Q: How does a binder grip a surface where greasy side chains sit among charged ones? It has to cover the first kind without stranding the second, away from water and without a partner.

A: That is the problem posed by this thioredoxin family protein from Prochlorococcus, whose site is mostly strands, with a helix and loops alongside. All structures and outcomes here are computed, and none is measured.

Q: The target sequence, possibly one domain of the protein, is: MNSEVLILYSRKGCCLCQTLEKKLSRICLDNLNPSIELTIVDIDSKTVSLDIQMKYTNEVPVIVLDSTRLLKKIELPRVSPRLKEDMLLSWIQKNLNILYKKV

The starting binder, a nanobody, is: QVQLQESGGGLVQPGGSLRLSCAASGFTFSDASMRWYRQAPGEEREFVAFINPDGGTTNYADSVKGRFTISRDNGKNTLYLQMNSLKPEDTAVYFCVATWLYEDPSWGQGTQVTVSS

Predicted complex (target, then binder):
């Protein structure tokens, strides 16, 4: 059952966001434990509240875990622009492990 | 301040359908991820369905996939669960749940669904 969601808050014209989106599309998220579904949210979309836009306008890209297991929404640390694609999956896994352990 | 109120539960025969509603107030509904949970007598609460804030992403427990449909109307601040092909195993109190960044989850009071011949 894939009930865990990662949200990537992103913005059009953000080079770091576009780079991270490409890296995420190339890695196999099904190899994570638990497996997760990725959802990308454009923070400038009309469906995003002003509060969220103001919070992230200078912070994107931001990854948030929307967890059914924890029943919480929790930010992951900001992604280093130097994080290579082949280390991205393990970096996500480490941060998920930390978040699930704190519950 | 935050209020979630479920409705639409009842007694239905196996194979029947029900539509649950969850009316929300006291918060920005369109920012919240919404879920349905259920709890049968003597059991722990069980995840049923998830919908993200804009409605573009949904997920379901394996036991209800293909039979239940979660939806939301952000203009009416209402979450829905369409339950088709109901089975006795679906008998439970159904709760809607809202989550936001940095907030503890908010739960409704629940609505009873009973599937019995």
């Amino acid at each position: 059952m894939n009930s865990e969601v990662l949200i990537l808050y992103s913005r059009k014209g953000c080079c770091l966001c576009q780079t991270l989106e490409k890296k995420l599309s190339r890695i196999c998220l099904d190899n994570l434990n638990p497996s997760i579904e990725l959802t990308i949210v454009d923070i400038d979309s009309k469906t995003v509240s002003l509060d969220i836009q103001m919070k992230y306008t200078n912070e994107v890209p931001v990854i948030v875990l929307d967890s059914t297991r924890l029943l919480k929404k929790i930010e992951l640390p900001r992604v280093s622009p130097r994080l290579k694609e082949d280390m991205l999956l393990s970096w996500i896994q480490k941060n998920l492990n930390i978040l699930y352990k704190k519950v | 301040q935050v209020q979630l109120q479920e409705s639409g539960g009842g007694l239905v025969q196996p194979g029947g359908s029900l539509r649950l509603s969850c009316a929300a107030s006291g918060f920005t509904f369109s920012d919240a991820s919404m879920r349905w949970y259920r709890q049968a007598p003597g059991e722990e609460r069980e995840f049923v369905a998830f919908i993200n804030p804009d409605g573009g992403t949904t997920n379901y427990a394996d036991s209800v996939k293909g039979r239940f449909t979660i939806s939301r109307d952000n203009g009416k601040n209402t979450l829905y669960l369409q339950m088709n092909s109901l089975k006795p195993e679906d008998t439970a109190v159904y709760f809607c749940v809202a989550t936001w960044l940095y907030e503890d989850p908010s739960w409704g009071q629940g609505t009873q669904v009973t599937v019995s011949s």

Numbering runs sequentially along each chain, without an antibody scheme. Each variant is compared with the baseline, the best design so far. Is L101V, in CDR3, predicted to be enhancing, neutral or detrimental for affinity?

A: Strongly detrimental. The binder's Leu101 nestles among the target's Lys55, Tyr56, Val64 and Lys73, while the valine variant cannot be placed reliably at all. Valine is also greasy, but probably too short to fill this space.

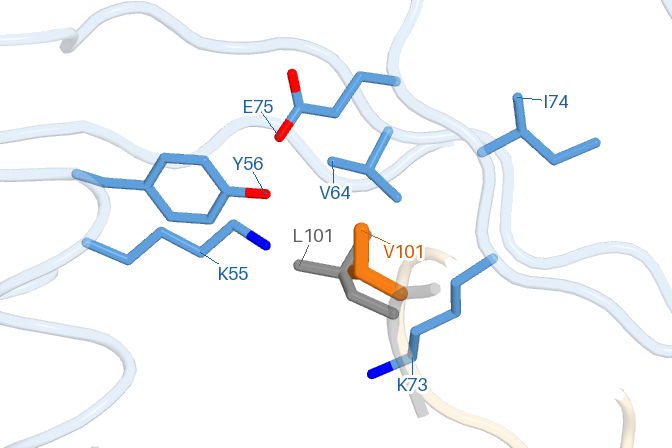
L101V beside the target's Lys55, Tyr56, Val64 and Lys73, with the old side chain gray, the new one orange and target residues blue. In every panel, a dashed line is a polar contact in that particular model; the discussion ignores those that don't recur across predictions.

Q: Is S33A, in CDR1, neutral for predicted binding?

A: No, it is very detrimental. The binder's Ser33 hydrogen-bonds to the target's Asp66 and Lys73. Alanine removes the hydroxyl and leaves the binding mode uncertain, suggesting that these charges need a polar partner.

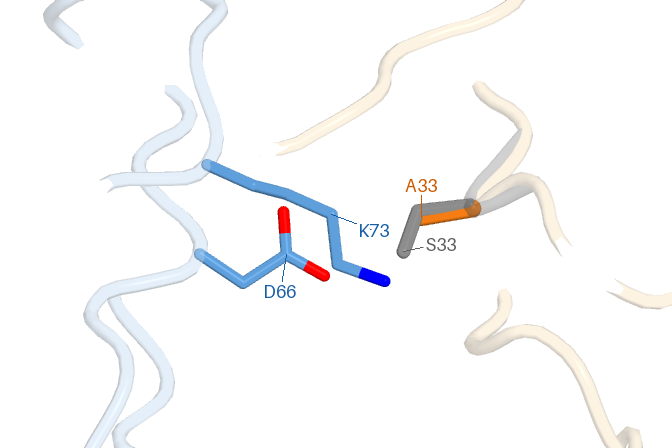
S33A laid onto the baseline pose, with the target's Asp66 and Lys73.

Q: True or false: L101N strengthens predicted binding.

A: False; it weakens. Asparagine only grazes the target's Lys73, giving up leucine's packing. The binder's Tyr102 gains a hydrogen bond to the target's Tyr56, but CDR1 and CDR2 lose contacts. Together with valine, this suggests that the position needs both reach and nonpolar character.

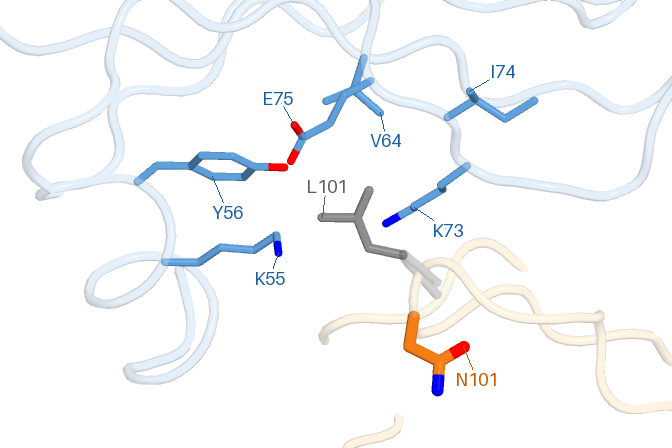
L101N near the target's Lys55, Tyr56, Val64 and Lys73.

Q: Is predicted binding lost with W100E, in CDR3?

A: No, it is gained, and this becomes the baseline. Tryptophan and glutamate both merely brush the target's Lys73, but the binder's Asp104 now forms a salt bridge with the target's Lys72. The benefit may be indirect, with a more acidic loop settling better against these lysines.

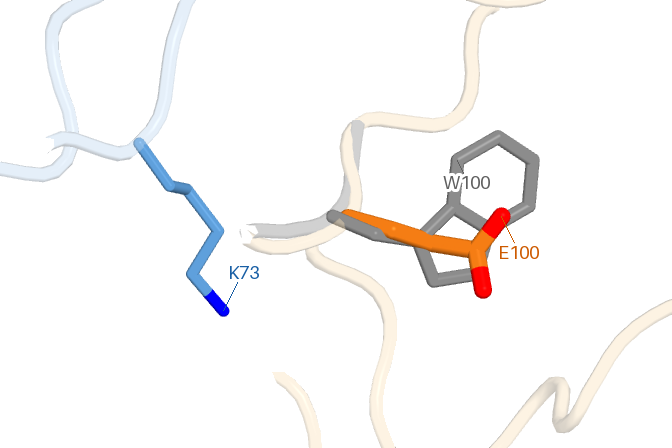
W100E near the target's Lys73.

Q: Is T99I, also in CDR3, expected to hurt or help binding?

A: It hurts. Threonine rests against the target's Leu71, and isoleucine extends to Lys72 and Lys73 too. However, the binder's Arg35 and Val97 lose touch with Leu71, so the extra bulk may displace useful neighbours.

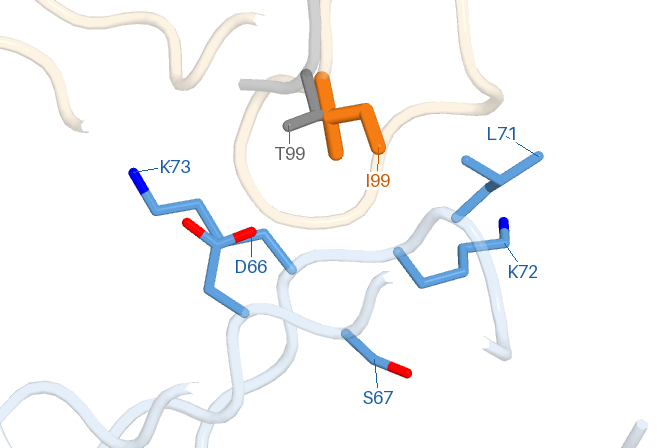
T99I beside the target's Leu71, Lys72 and Lys73.

Q: How would you classify the predicted effect of D31N, in CDR1?

A: Neutral, so the baseline stays. Asparagine keeps aspartate's hydrogen bond to the target's Ser49, although a backbone hydrogen bond to Lys73 goes. The negative charge seems dispensable here.

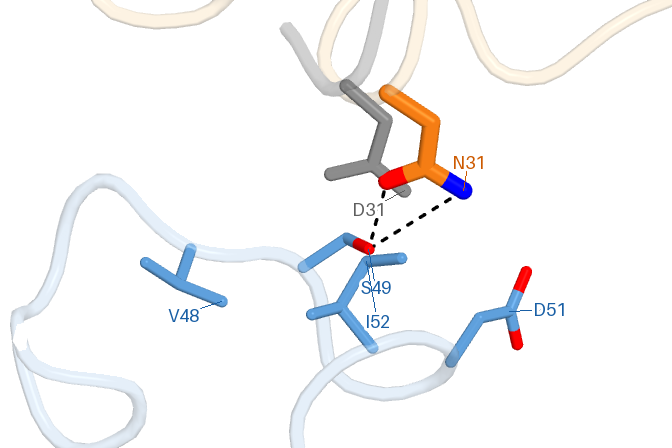
D31N near the target's Ser49, Asp51 and Ile52.

Q: Is T28V/R35K/F50Y/P53Q, spanning CDR1 and CDR2, a neutral change in the prediction?

A: No, it is highly detrimental, and no dependable placement emerges. In the baseline, the binder's Thr28 and Pro53 hardly meet the target. Its Arg35 pairs with the target's Asp66 and hydrogen-bonds to Thr68, while its Phe50 lies against the target's Val5 and Asp66. Disturbing that cluster is a plausible cause, but no single mutation can be blamed.

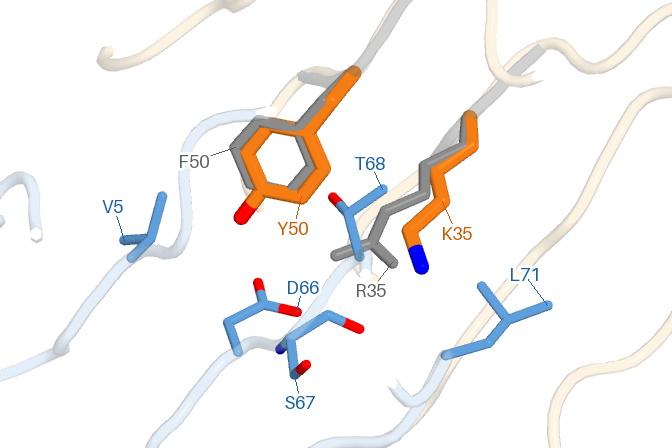
F50Y and R35K laid onto the baseline pose, with the target's Val5, Asp66, Thr68 and Leu71.

Q: True or false: T57L, in CDR2, strengthens modelled binding.

A: True, it improves, and the mutation is kept. Threonine's hydrogen bond to the target's Thr39 gives way to leucine lying across Val5 and Glu37. Covering this strand surface is probably worth more than a hydrogen bond that water can replace.

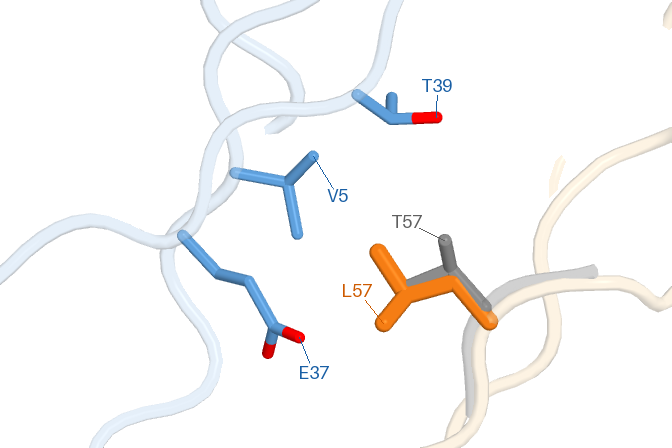
T57L with the target's Val5, Glu37 and Thr39.

Q: Does predicted binding drop with D54N, in CDR2?

A: No, it is preserved, and the baseline is unchanged. Asparagine sits closer to the target's Thr47 than aspartate does, but this loop contact appears to matter little.

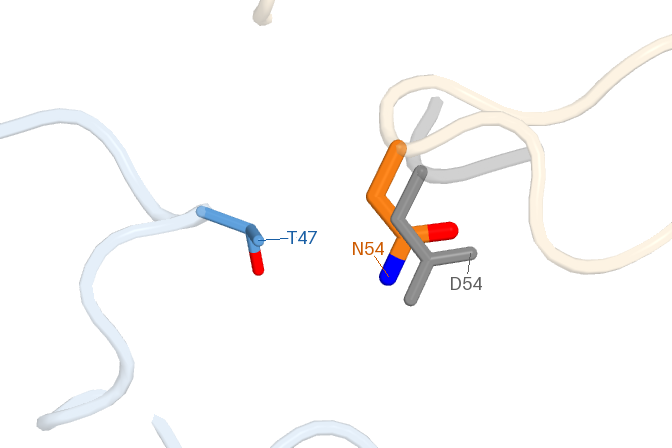
D54N beside the target's Thr47.

Q: Does A32P, in CDR1, hurt or help in the prediction?

A: It hurts. Alanine's faint contact with the target's Lys73 disappears. CDR3 shifts too: Leu101 reaches the target's Ile74 and Glu75, while Tyr102 leaves the target's Lys55. Proline may strain the backbone next to the binder's Ser33, though the contacts do not establish that.

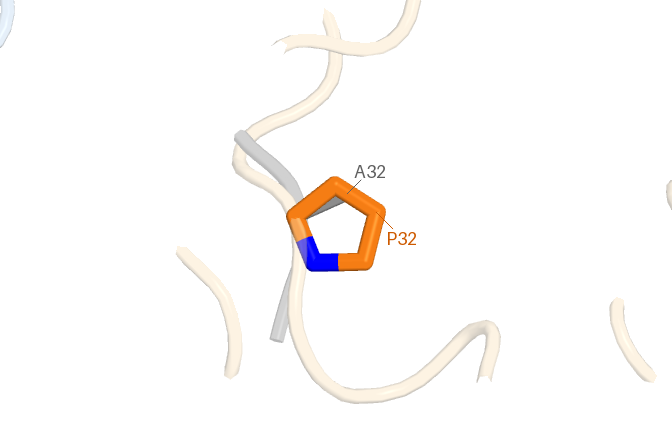
A32P, with no target residue close enough to draw.

Q: Is D31T/L57F/Y102G/P105A, across all three CDRs, enhancing, neutral or detrimental for computed affinity?

A: Detrimental. The binder's Thr31 touches the target's Ser49 without the old hydrogen bond, its Phe57 adds contact with Thr39, and its Ala105 still meets Leu71. Glycine gives up tyrosine's packing against the target's Lys55 and Glu75 and its hydrogen bond to Glu75, while the binder's Leu101 also leaves Lys55. Losing the tyrosine looks costly, but its share is not isolated.

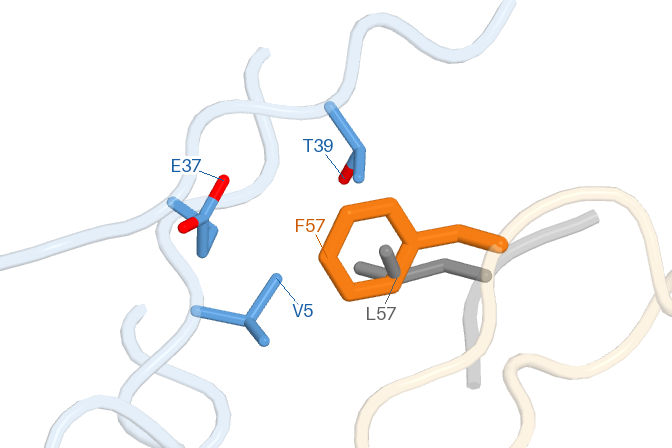
L57F with the target's Val5, Glu37 and Thr39.

Q: Is S33Q neutral as far as predicted binding goes?

A: No, it is severely detrimental. Serine's hydrogen bonds to the target's Asp66 and Lys73 give way to an uncertain fit. Glutamine can hydrogen-bond too, so polarity alone seems insufficient; it is probably too long.

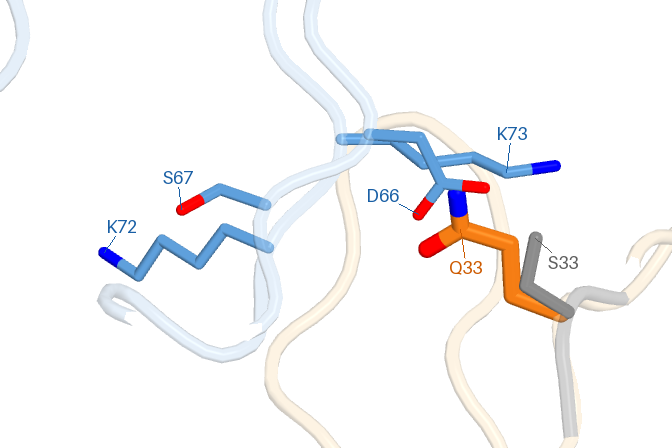
S33Q laid onto the baseline pose, near the target's Asp66 and Lys73.

Q: True or false: S33E strengthens predicted binding.

A: False; it becomes much weaker, again without a reliable arrangement. Glutamate could in principle pair with the target's Lys73, but brings bulk and a like charge toward Asp66. All three replacements suggest that this spot needs something both small and polar.

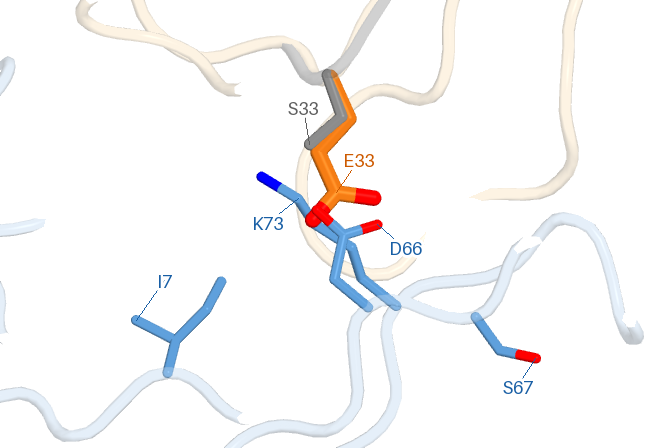
S33E laid onto the baseline pose, near the target's Ile7, Asp66 and Lys73.

Q: Is binding expected to be lost with P105V, in CDR3?

A: Yes, it declines sharply. Valine touches the target's Leu71 just as proline does, but the binder's Arg35 loses Leu71 and its Leu101 loses the target's Val64. Proline's ring may hold the loop in shape, although these contact changes hardly explain so large a drop.

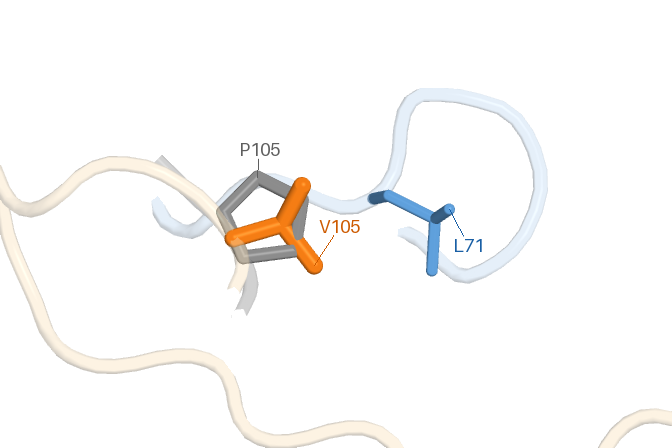
P105V beside the target's Leu71.

Q: Does P53D, in CDR2, hurt or help predicted binding?

A: It helps, and joins the baseline. Proline only skims the target's Lys73, whereas aspartate forms a salt bridge with it. That apparently outweighs both sitting near the target's like-charged Asp66 and losing the hydrogen bond from the binder's Ser33 to Lys73.

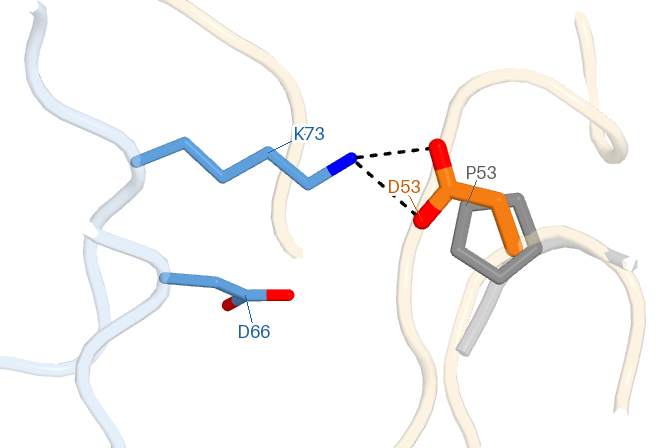
P53D with the target's Asp66 and Lys73.

Q: How would you classify G56A, in CDR2, for predicted affinity?

A: Neutral, so it is not adopted. Neither residue makes lasting contact with the target. Elsewhere, the binder's Phe47 gains the target's Ser3 and its Tyr102 loses the target's Lys55, with no evident net effect.

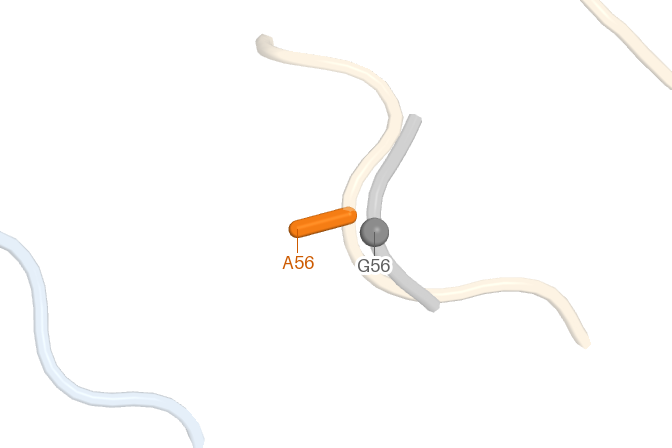
G56A, with no target residue within drawing range.

Q: Is N52V/D54N/G56A/T99I, in CDR2 and CDR3, neutral for modelled binding?

A: No, it is beneficial, and all four mutations are carried forward. The binder's Val52 sits against the target's Ile7, where asparagine only grazed Thr39. Its Asn54 and Ala56 make light contacts, and its Ile99 again spans the target's Leu71 to Lys73 while Arg35 and Val97 lose Leu71. The binder's Asn59 gains a hydrogen bond to the target's Glu37, and its Leu101 and Tyr102 reach the target's Ile74, though Tyr102 leaves Lys55.

Separately, on earlier baselines, D54N and G56A are neutral and T99I is harmful. That makes N52V a tempting explanation, but it is never tested alone, and the mutations may depend on one another.

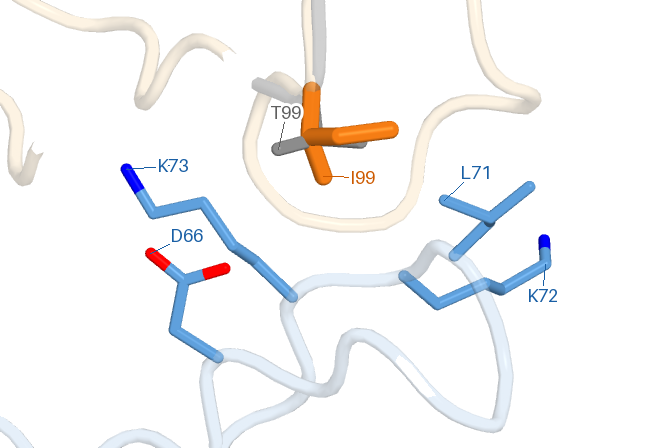
T99I with the target's Asp66, Leu71, Lys72 and Lys73.

Q: True or false: R35K, in CDR1, strengthens predicted binding.

A: False; it falls steeply. Lysine keeps the salt bridge with the target's Asp66 and the hydrogen bond to Thr68, but trades packing against Thr68 for Leu71. CDR2 shifts as well: Phe50 leaves the target's Asp66 and Val52 leaves its Ile7, despite new contacts with the target's Ser3 and Tyr9. Arginine's broad, flat tip may set a geometry that charge alone cannot.

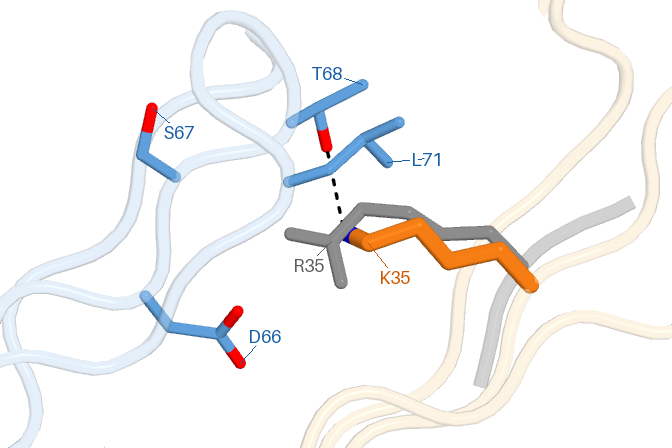
R35K with the target's Asp66, Thr68 and Leu71.

Q: Which design comes out best overall?

A: The one carrying N52V/P53D/D54N/G56A/T57L/T99I/W100E. It is predicted to bind far better than the start, with a confidently modelled interface.

Its sequence is: QVQLQESGGGLVQPGGSLRLSCAASGFTFSDASMRWYRQAPGEEREFVAFIVDNGALTNYADSVKGRFTISRDNGKNTLYLQMNSLKPEDTAVYFCVAIELYEDPSWGQGTQVTVSS

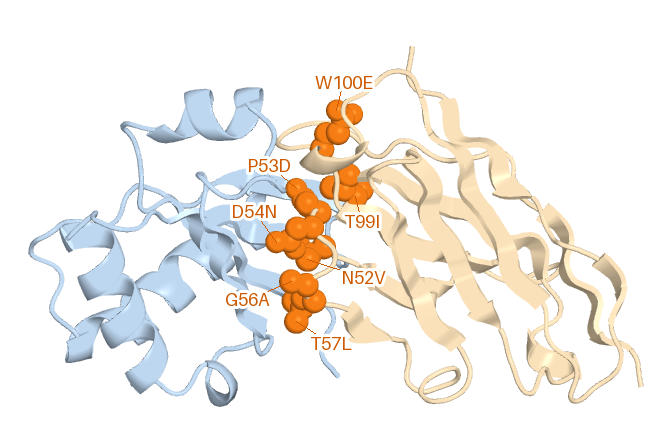
The final complex, with the target pale blue, the binder pale orange and side chains that differ from the start as orange spheres.

Q: So what does this target want from a binder?

A: The predictions favor precise polar partners for its central charges. The target's Asp66 is best served by a small hydroxyl at binder position 33 and arginine at 35. Its Lys73 and Lys72 pair with aspartates at binder positions 53 and 104, and glutamate is preferred to tryptophan at 100.

Around that centre, they favor well-fitted nonpolar side chains: leucine at binder position 101 against the target's Lys55, Lys73 and Ile74, leucine at 57 over Val5, and proline at 105 against Leu71. The binder's Val52 and Tyr102 also make useful-looking contacts, though neither is tested alone, and its Ile99 is favored only in combination. Binder positions 31, 54 and 56 tolerate conservative changes.

The predictions argue against removing the hydroxyl or adding length at binder position 33, lysine at 35, shorter or polar residues at 101, proline at 32 and valine at 105. At this site, keeping the same charge or greasiness does not seem to be enough unless the shape also fits.